# Designing a minibinder for a DUF1579 domain-containing protein

Target sequence: MEPDKSNECPLHGAGVSAQSMVGRRLAEVVGSWHMYGSAAPAGPLDVWLIDDRGAAIHLTTGSDWCLIIEASKPHAGYDMGDSGRVTVGTIGEETPFADHIGEDVLEVREEYALNTGRVALELAFPTGRVRCESWAGDLRLTSV

Starting binder: MKLSDLPKEVQEYFKEIASEYKFTEDEKHGLLIWIDLKVGVRGFNNVSIDEYFMIINNFRKRLQ

Folding the sequences together gives this model.
Amino acid sequence: MEPDKSNECPLHGAGVSAQSMVGRRLAEVVGSWHMYGSAAPAGPLDVWLIDDRGAAIHLTTGSDWCLIIEASKPHAGYDMGDSGRVTVGTIGEETPFADHIGEDVLEVREEYALNTGRVALELAFPTGRVRCESWAGDLRLTSV
Amino acid sequence: MKLSDLPKEVQEYFKEIASEYKFTEDEKHGLLIWIDLKVGVRGFNNVSIDEYFMIINNFRKRLQ
């Protein structure tokens, strides 16, 4: 593997180390969604993982298709006029993380791609694993 | 958003790419949505010209 020296997304920076998530207990998951017309969104734009002390880790995708991990709180939803709107709220059963509320993160693994930086994050919980990745600029979350 | 909300250089690149790859009116609208989503809460003036070029070029790649 040959990421840049800091494993940093060149455009969006390094954010936080995924290792900082180990030992934190997942208490809430917040997501954002692009609402446009009558179509259901394929998946969230952003996910915030909130631990039992209220600290938030933000997962999203960058303009260069990297996976951004940063310590930031959910923003409010906003209108986009004729382009729809972004809504923000607690995610129920719509993501793989829902199965892991109340569980500690046991380990993490990051994946990197040449010239992009971080492109995926895998989190292990006692009852399973969740993979978060940038898929051509879309945030994709899967149980693995 | 409207194309006119973007920096002049970005507007010109938008037009060049849309013309070169023969974007339909729906695809041009989709690109405006894509740009708006990638800018997010930052505001159009807080995104570099280079990032805008990357956003537009990556949208084109998704369509191809």
């Amino acid at each position: 593997m040959e990421p840049d020296k800091s494993n940093e997304c060149p455009l969006h920076g390094a954010g936080v180390s995924a290792q900082s998530m180990v030992g934190r207990r997942l208490a809430e998951v917040v997501g954002s969604w692009h609402m446009y017309g009558s179509a259901a969104p394929a998946g969230p734009l952003d996910v915030w993982l909130i631990d039992d002390r209220g600290a938030a880790i933000h997962l999203t995708t960058g303009s260069d298709w990297c996976l951004i991990i940063e310590a930031s709180k959910p923003h409010a939803g906003y209108d986009m006029g004729d382009s729809g709107r972004v809504t923000v709220g607690t995610i129920g059963e719509e993501t793989p993380f829902a199965d892991h509320i109340g569980e500690d993160v046991l380990e993490v693994r990051e994946e990197y791609a040449l010239n992009t930086g971080r492109v995926a994050l895998e989190l292990a919980f006692p009852t399973g694993r969740v993979r978060c990745e940038s898929w051509a600029g879309d945030l994709r979350l899967t149980s693995v | 958003m409207k194309l006119s909300d973007l920096p002049k250089e970005v507007q010109e690149y938008f037009k060049e790419i849309a013309s070169e790859y023969k974007f339909t009116e729906d695809e041009k609208h989709g690109l405006l949505i894509w740009i708006d989503l990638k800018v997010g809460v930052r505001g159009f003036n807080n995104v570099s010209i280079d990032e805008y070029f990357m956003i537009i070029n990556n949208f084109r790649k998704r369509l191809q």

Nothing was measured in a lab: every structure and effect here is a computed prediction.

## Variant 1

Are I33->Y, N58->Y and R62->F worth making in the binder? Probably not; binding is predicted to fall sharply. Originally, I33 in helix 2 rests against target Y36 and S83. In helix 3, N58 and R62 touch target W65 and hydrogen-bond to the backbone at S63 and A136, respectively, and R62 forms a salt bridge with target D138. The variant cannot be placed reliably, so no single substitution can be blamed.

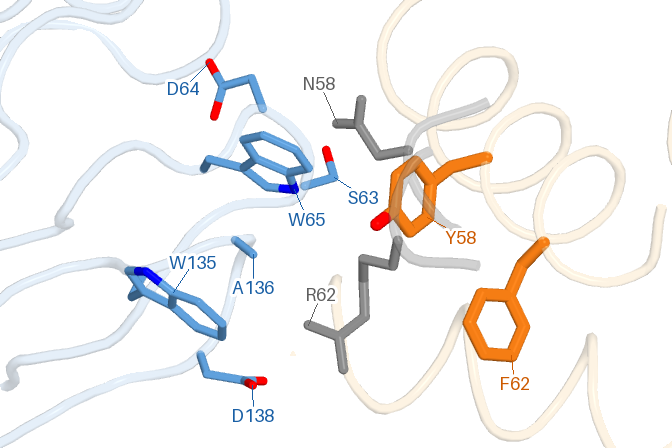
N58->Y and R62->F near target S63, W65 and D138, with old side chains gray, new ones orange and target residues blue. Only one of the repeated predictions is pictured each time, with dashes for its possible hydrogen bonds; the description keeps to bonds found in a majority of the models.

## Variant 2

Which way, if any, would I33->H, L37->Y and M54->N move binding? Steeply downward, by prediction. Binder L37 in helix 2 lies against target H34, L45 and M80, and M54 in helix 3 against target L11, S63 and D64. All three substitutions make nonpolar contact residues more polar, which may spoil the packing, but the variant's position is too uncertain to tell.

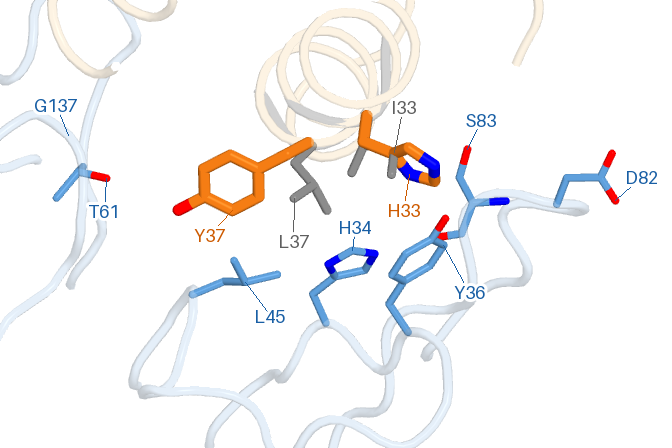
L37->Y and I33->H, laid onto the earlier design's pose, near target H34, Y36 and L45.

## Variant 3

Is the variant with K22->G, W34->R and R62->K an improvement or a regression? Neither; predicted binding is on par. Binder loop position 22 makes no lasting contact either way. In helix 2, position 34 trades packing against target G137 for a salt bridge with D138. K62 keeps its links to target A136 and D138 but leaves W65, while binder K38 switches a backbone hydrogen bond from target G137 to T61. Gains and losses may cancel, and the starting design stays.

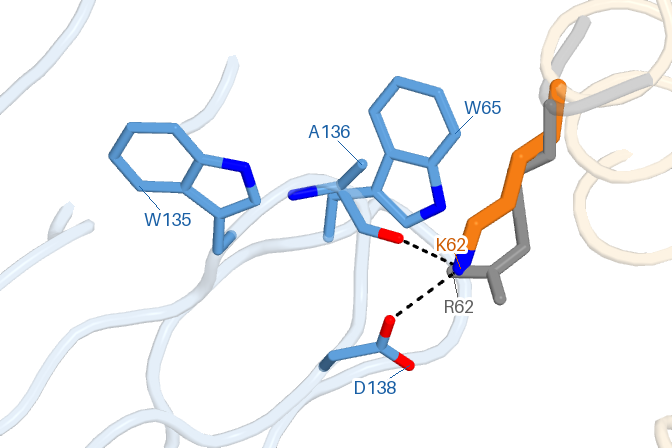
R62->K beside target W65, A136 and D138.

## Variant 4

If we make D36->Q, do we lose affinity? No, we are predicted to gain it. Both residues, in binder helix 2, lie against target M80, so the contacts alone don't explain the gain. Neutral glutamine may suit a nonpolar methionine better than charged aspartate does. This becomes the best design so far.

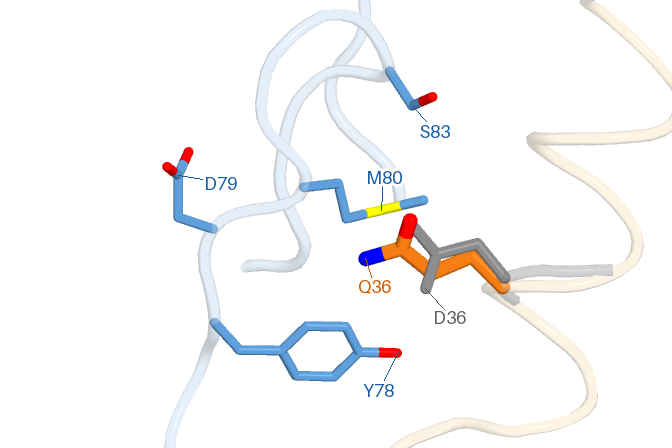
D36->Q near target Y78, M80 and S83.

## Variant 5

Is E51->Y worthwhile? Probably not; a large drop in binding is predicted. E51 in binder helix 3 touches target L11 and S63 and hydrogen-bonds to S63. Tyrosine keeps L11 but leaves S63, bonding to target H12 instead. Binder K38 and K61 gain contacts, yet these apparently cannot replace glutamate's hold on the serine.

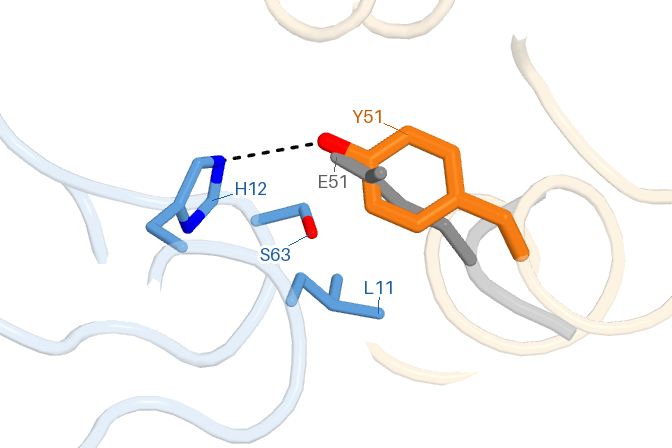
E51->Y among target L11, H12 and S63.

## Variant 6

In what direction, if any, would L37->A shift binding? Far downward, as modelled. Leucine fits against the target strand residues H34, L45 and M80, whereas alanine only grazes the last two. Its lone methyl group probably leaves this largely hydrophobic patch underfilled.

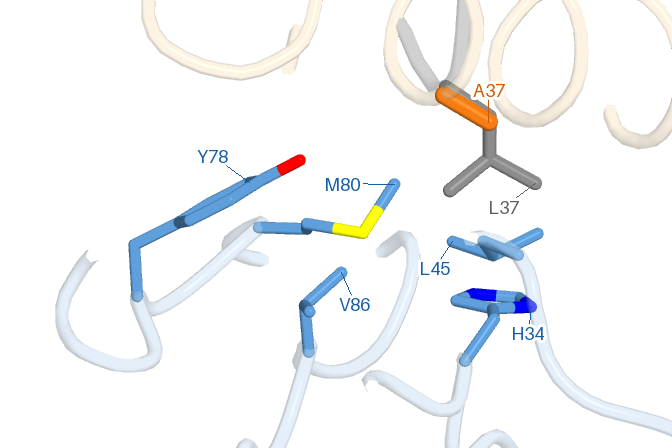
L37->A facing target H34, L45 and M80.

## Variant 7

Does N58->D improve on the best design so far, or set it back? It is a large setback in predicted binding. The binder residue still touches target W65, but its hydrogen bond moves from the backbone of S63 to that of D64. Size hardly changes, so a likely cause is the new negative charge beside the target's acidic D64.

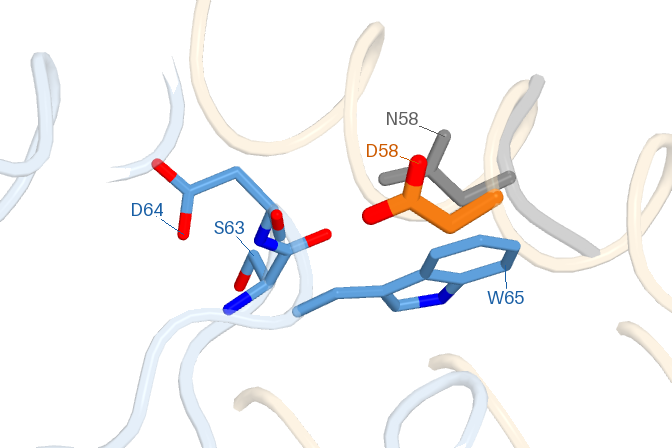
N58->D beside target S63, D64 and W65.

## Variant 8

Would M54->I cost us affinity? No, a gain is expected. In the best design so far, binder M54 touches target L11 and D64; isoleucine here touches only D64. That does not explain the gain, though a less flexible side chain may be easier to hold in place. I54 is carried forward with Q36.

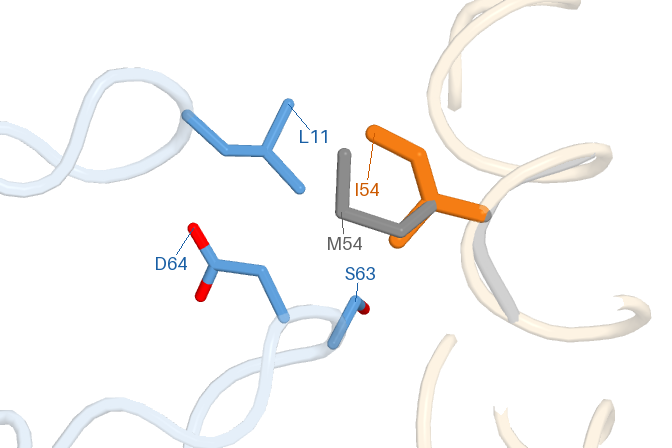
M54->I near target L11, S63 and D64.

## Variant 9

Is it worth combining K15->N, N58->G and R62->K? Probably, yes; stronger binding is predicted. Position 15 in binder helix 1 has no lasting target contact before or after. G58 gives up the hydrogen bond to target S63 and only brushes W65, while K62 keeps arginine's contacts with W65, A136 and D138. Binder K38 gains a hydrogen bond to the target's T61 backbone, and binder K61 now meets W65. None of the substitutions can be credited alone, and all three join the best design so far.

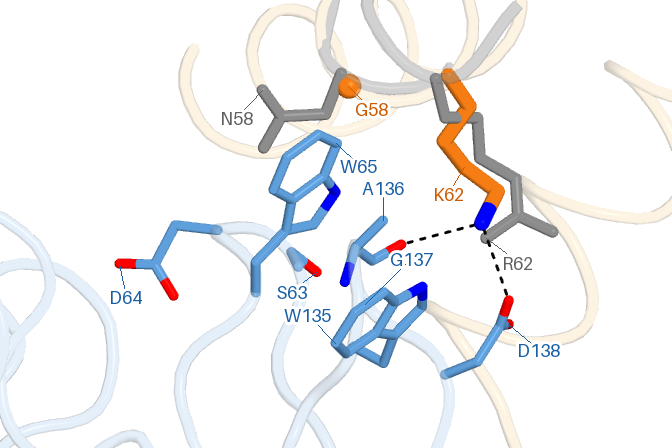
R62->K and N58->G near target S63, W65, A136 and D138.

## Variant 10

Which way, if any, does F59->Y push binding? Neither way; it is predicted to stay put. Neither ring at this position in binder helix 3 makes steady contact with the target, so the added hydroxyl presumably finds no partner there. F59 stays.

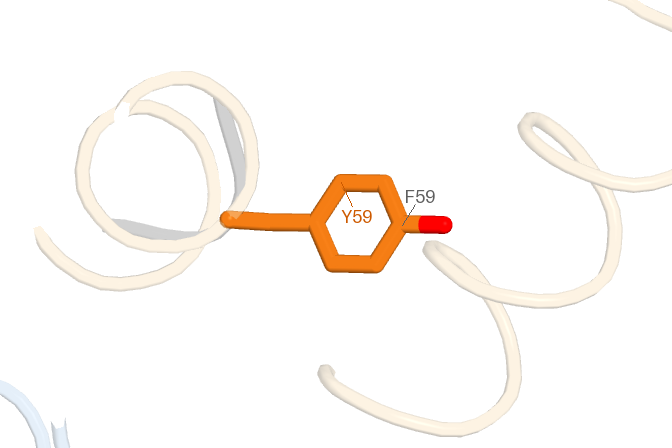
F59->Y, with no target residue close enough to show.

## Variant 11

For binding, is I55->V an improvement or a regression? A predicted regression. Both side chains, in binder helix 3, rest on target S63. The partner is unchanged, but valine is one carbon smaller and may fit less snugly.

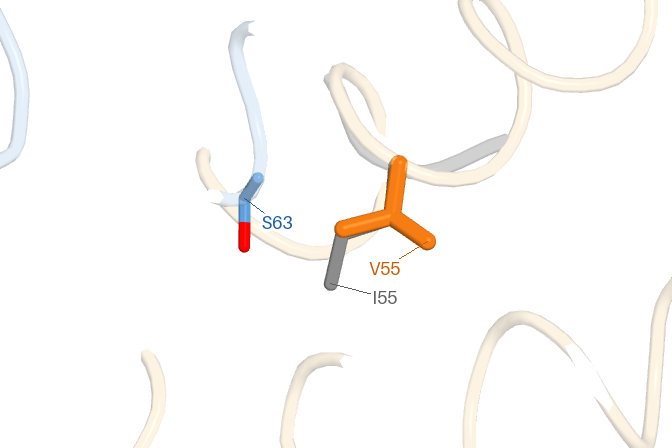
I55->V against target S63.

## Variant 12

If we make G58->Y, does affinity suffer? No, it is predicted to hold. Where glycine only skims target W65, tyrosine lies against both D64 and W65, but binder K62 loses its own W65 contact, perhaps offsetting this. Since the position tolerates both tiny and bulky neutral residues, charge looks more important than size. G58 stays.

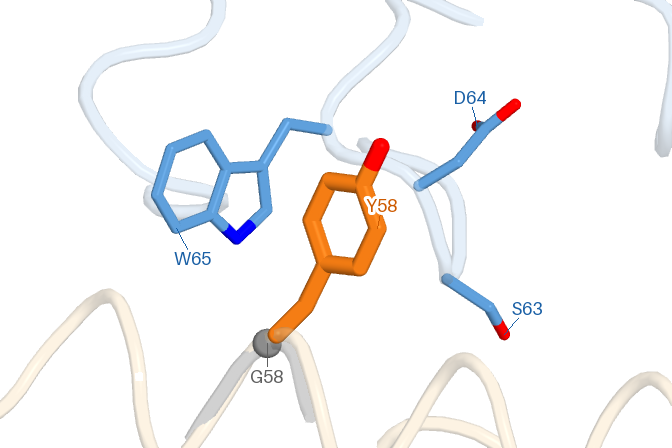
G58->Y beside target S63, D64 and W65.

## Variant 13

Is N45->D worth a try? Not for binding; no real change is expected. This binder loop position has no persistent target contact with either residue, which probably explains why a negative charge is tolerated here, unlike at 58. N45 stays.

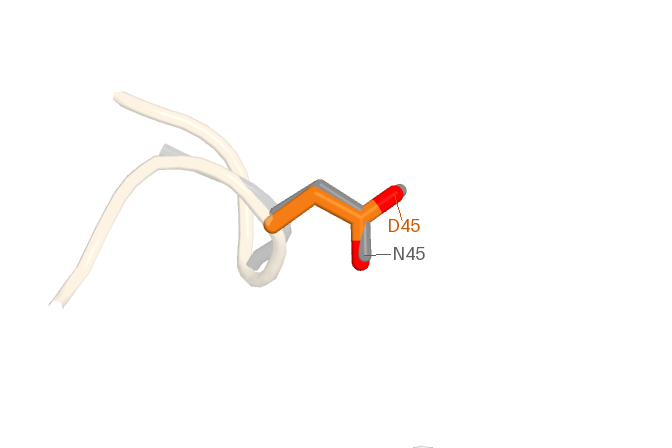
N45->D, with no target residue within drawing range.

## Variant 14

Where, if anywhere, would S48->P take binding? Nowhere much, by prediction. Neither residue engages the target, and the binder loop seems to accept proline's rigid backbone without benefit. S48 stays.

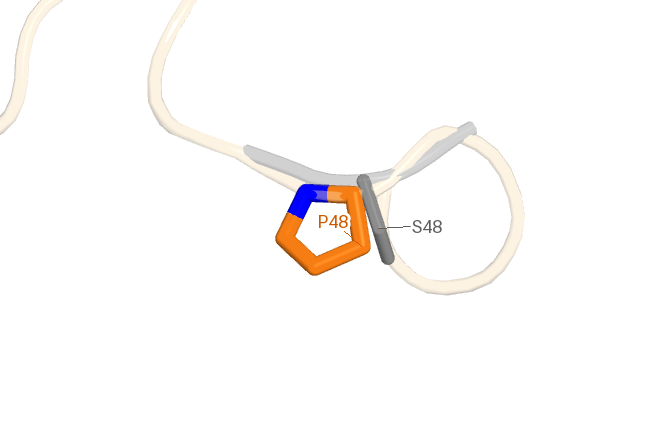
S48->P, with no target residue near enough to appear.

## Variant 15

Is E51->M a step forward or back from the best design so far? A long step back in predicted binding. Methionine loses target L11 and the hydrogen bond to S63, which it now hardly reaches. Binder I33 and I54 also lose target S83 and D64, respectively, although the G58 backbone gains a hydrogen bond to W65. As with tyrosine, losing glutamate's bond to S63 is a plausible cause.

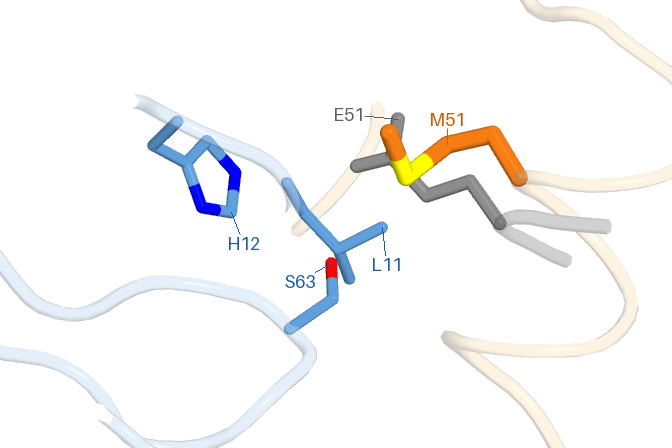
E51->M near target L11, H12 and S63.

## Variant 16

Do we lose affinity with K61->M? No, it is expected to stay about level. In binder helix 3, both residues lie against target W65, suggesting that the long side chain matters more than its charge. K61 stays.

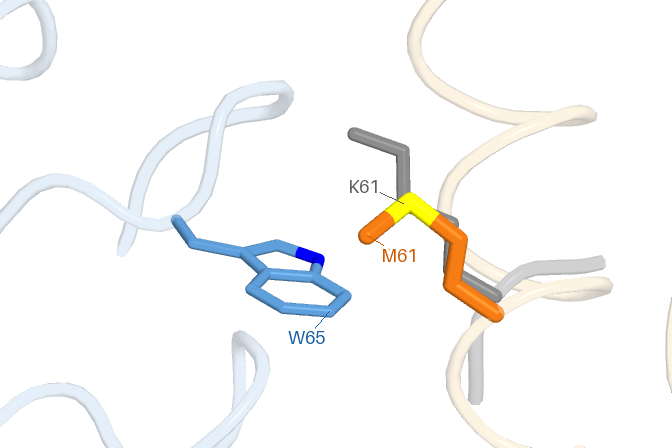
K61->M against target W65.

## What this target wants

The best design overall is variant 9, carrying K15->N, D36->Q, M54->I, N58->G and R62->K. It is predicted to bind far better than the starting design, with a confidently modelled interface.

Final binder: MKLSDLPKEVQEYFNEIASEYKFTEDEKHGLLIWIQLKVGVRGFNNVSIDEYFIIINGFRKKLQ

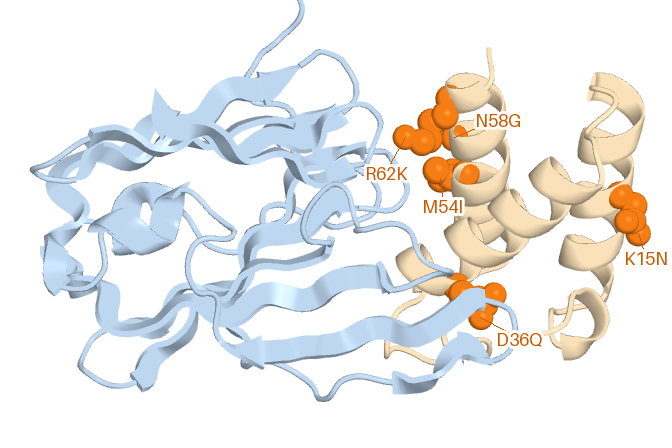
The final complex, target pale blue and binder pale orange, with side chains that differ from the start as orange spheres.

Along binder helix 2, the predictions favor a sizeable hydrophobic residue at 37, where leucine covers target H34, L45 and M80. They prefer glutamine to aspartate at 36; in the final model it touches target M80 and hydrogen-bonds to S83. Binder H29 and I33 meet target Y36, W34 meets G137, K38 hydrogen-bonds to T61 and G137, and V41 in the following loop meets H75 and Y78, though none of these was changed alone.

Along helix 3, the predictions favor glutamate at 51 to hydrogen-bond with target S63, and isoleucine at both 54 and 55 to pack against the loop residues L11, S63 and D64. Binder position 58 does well uncharged, and 61 accepts lysine or methionine against target W65. Every improved design keeps a positive residue at 62, paired with target D138.

The predictions argue against shrinking binder L37 or I55, replacing E51 with tyrosine or methionine, or placing aspartate at 58. The single substitutions away from the interface, at 45, 48 and 59, bring no predicted benefit.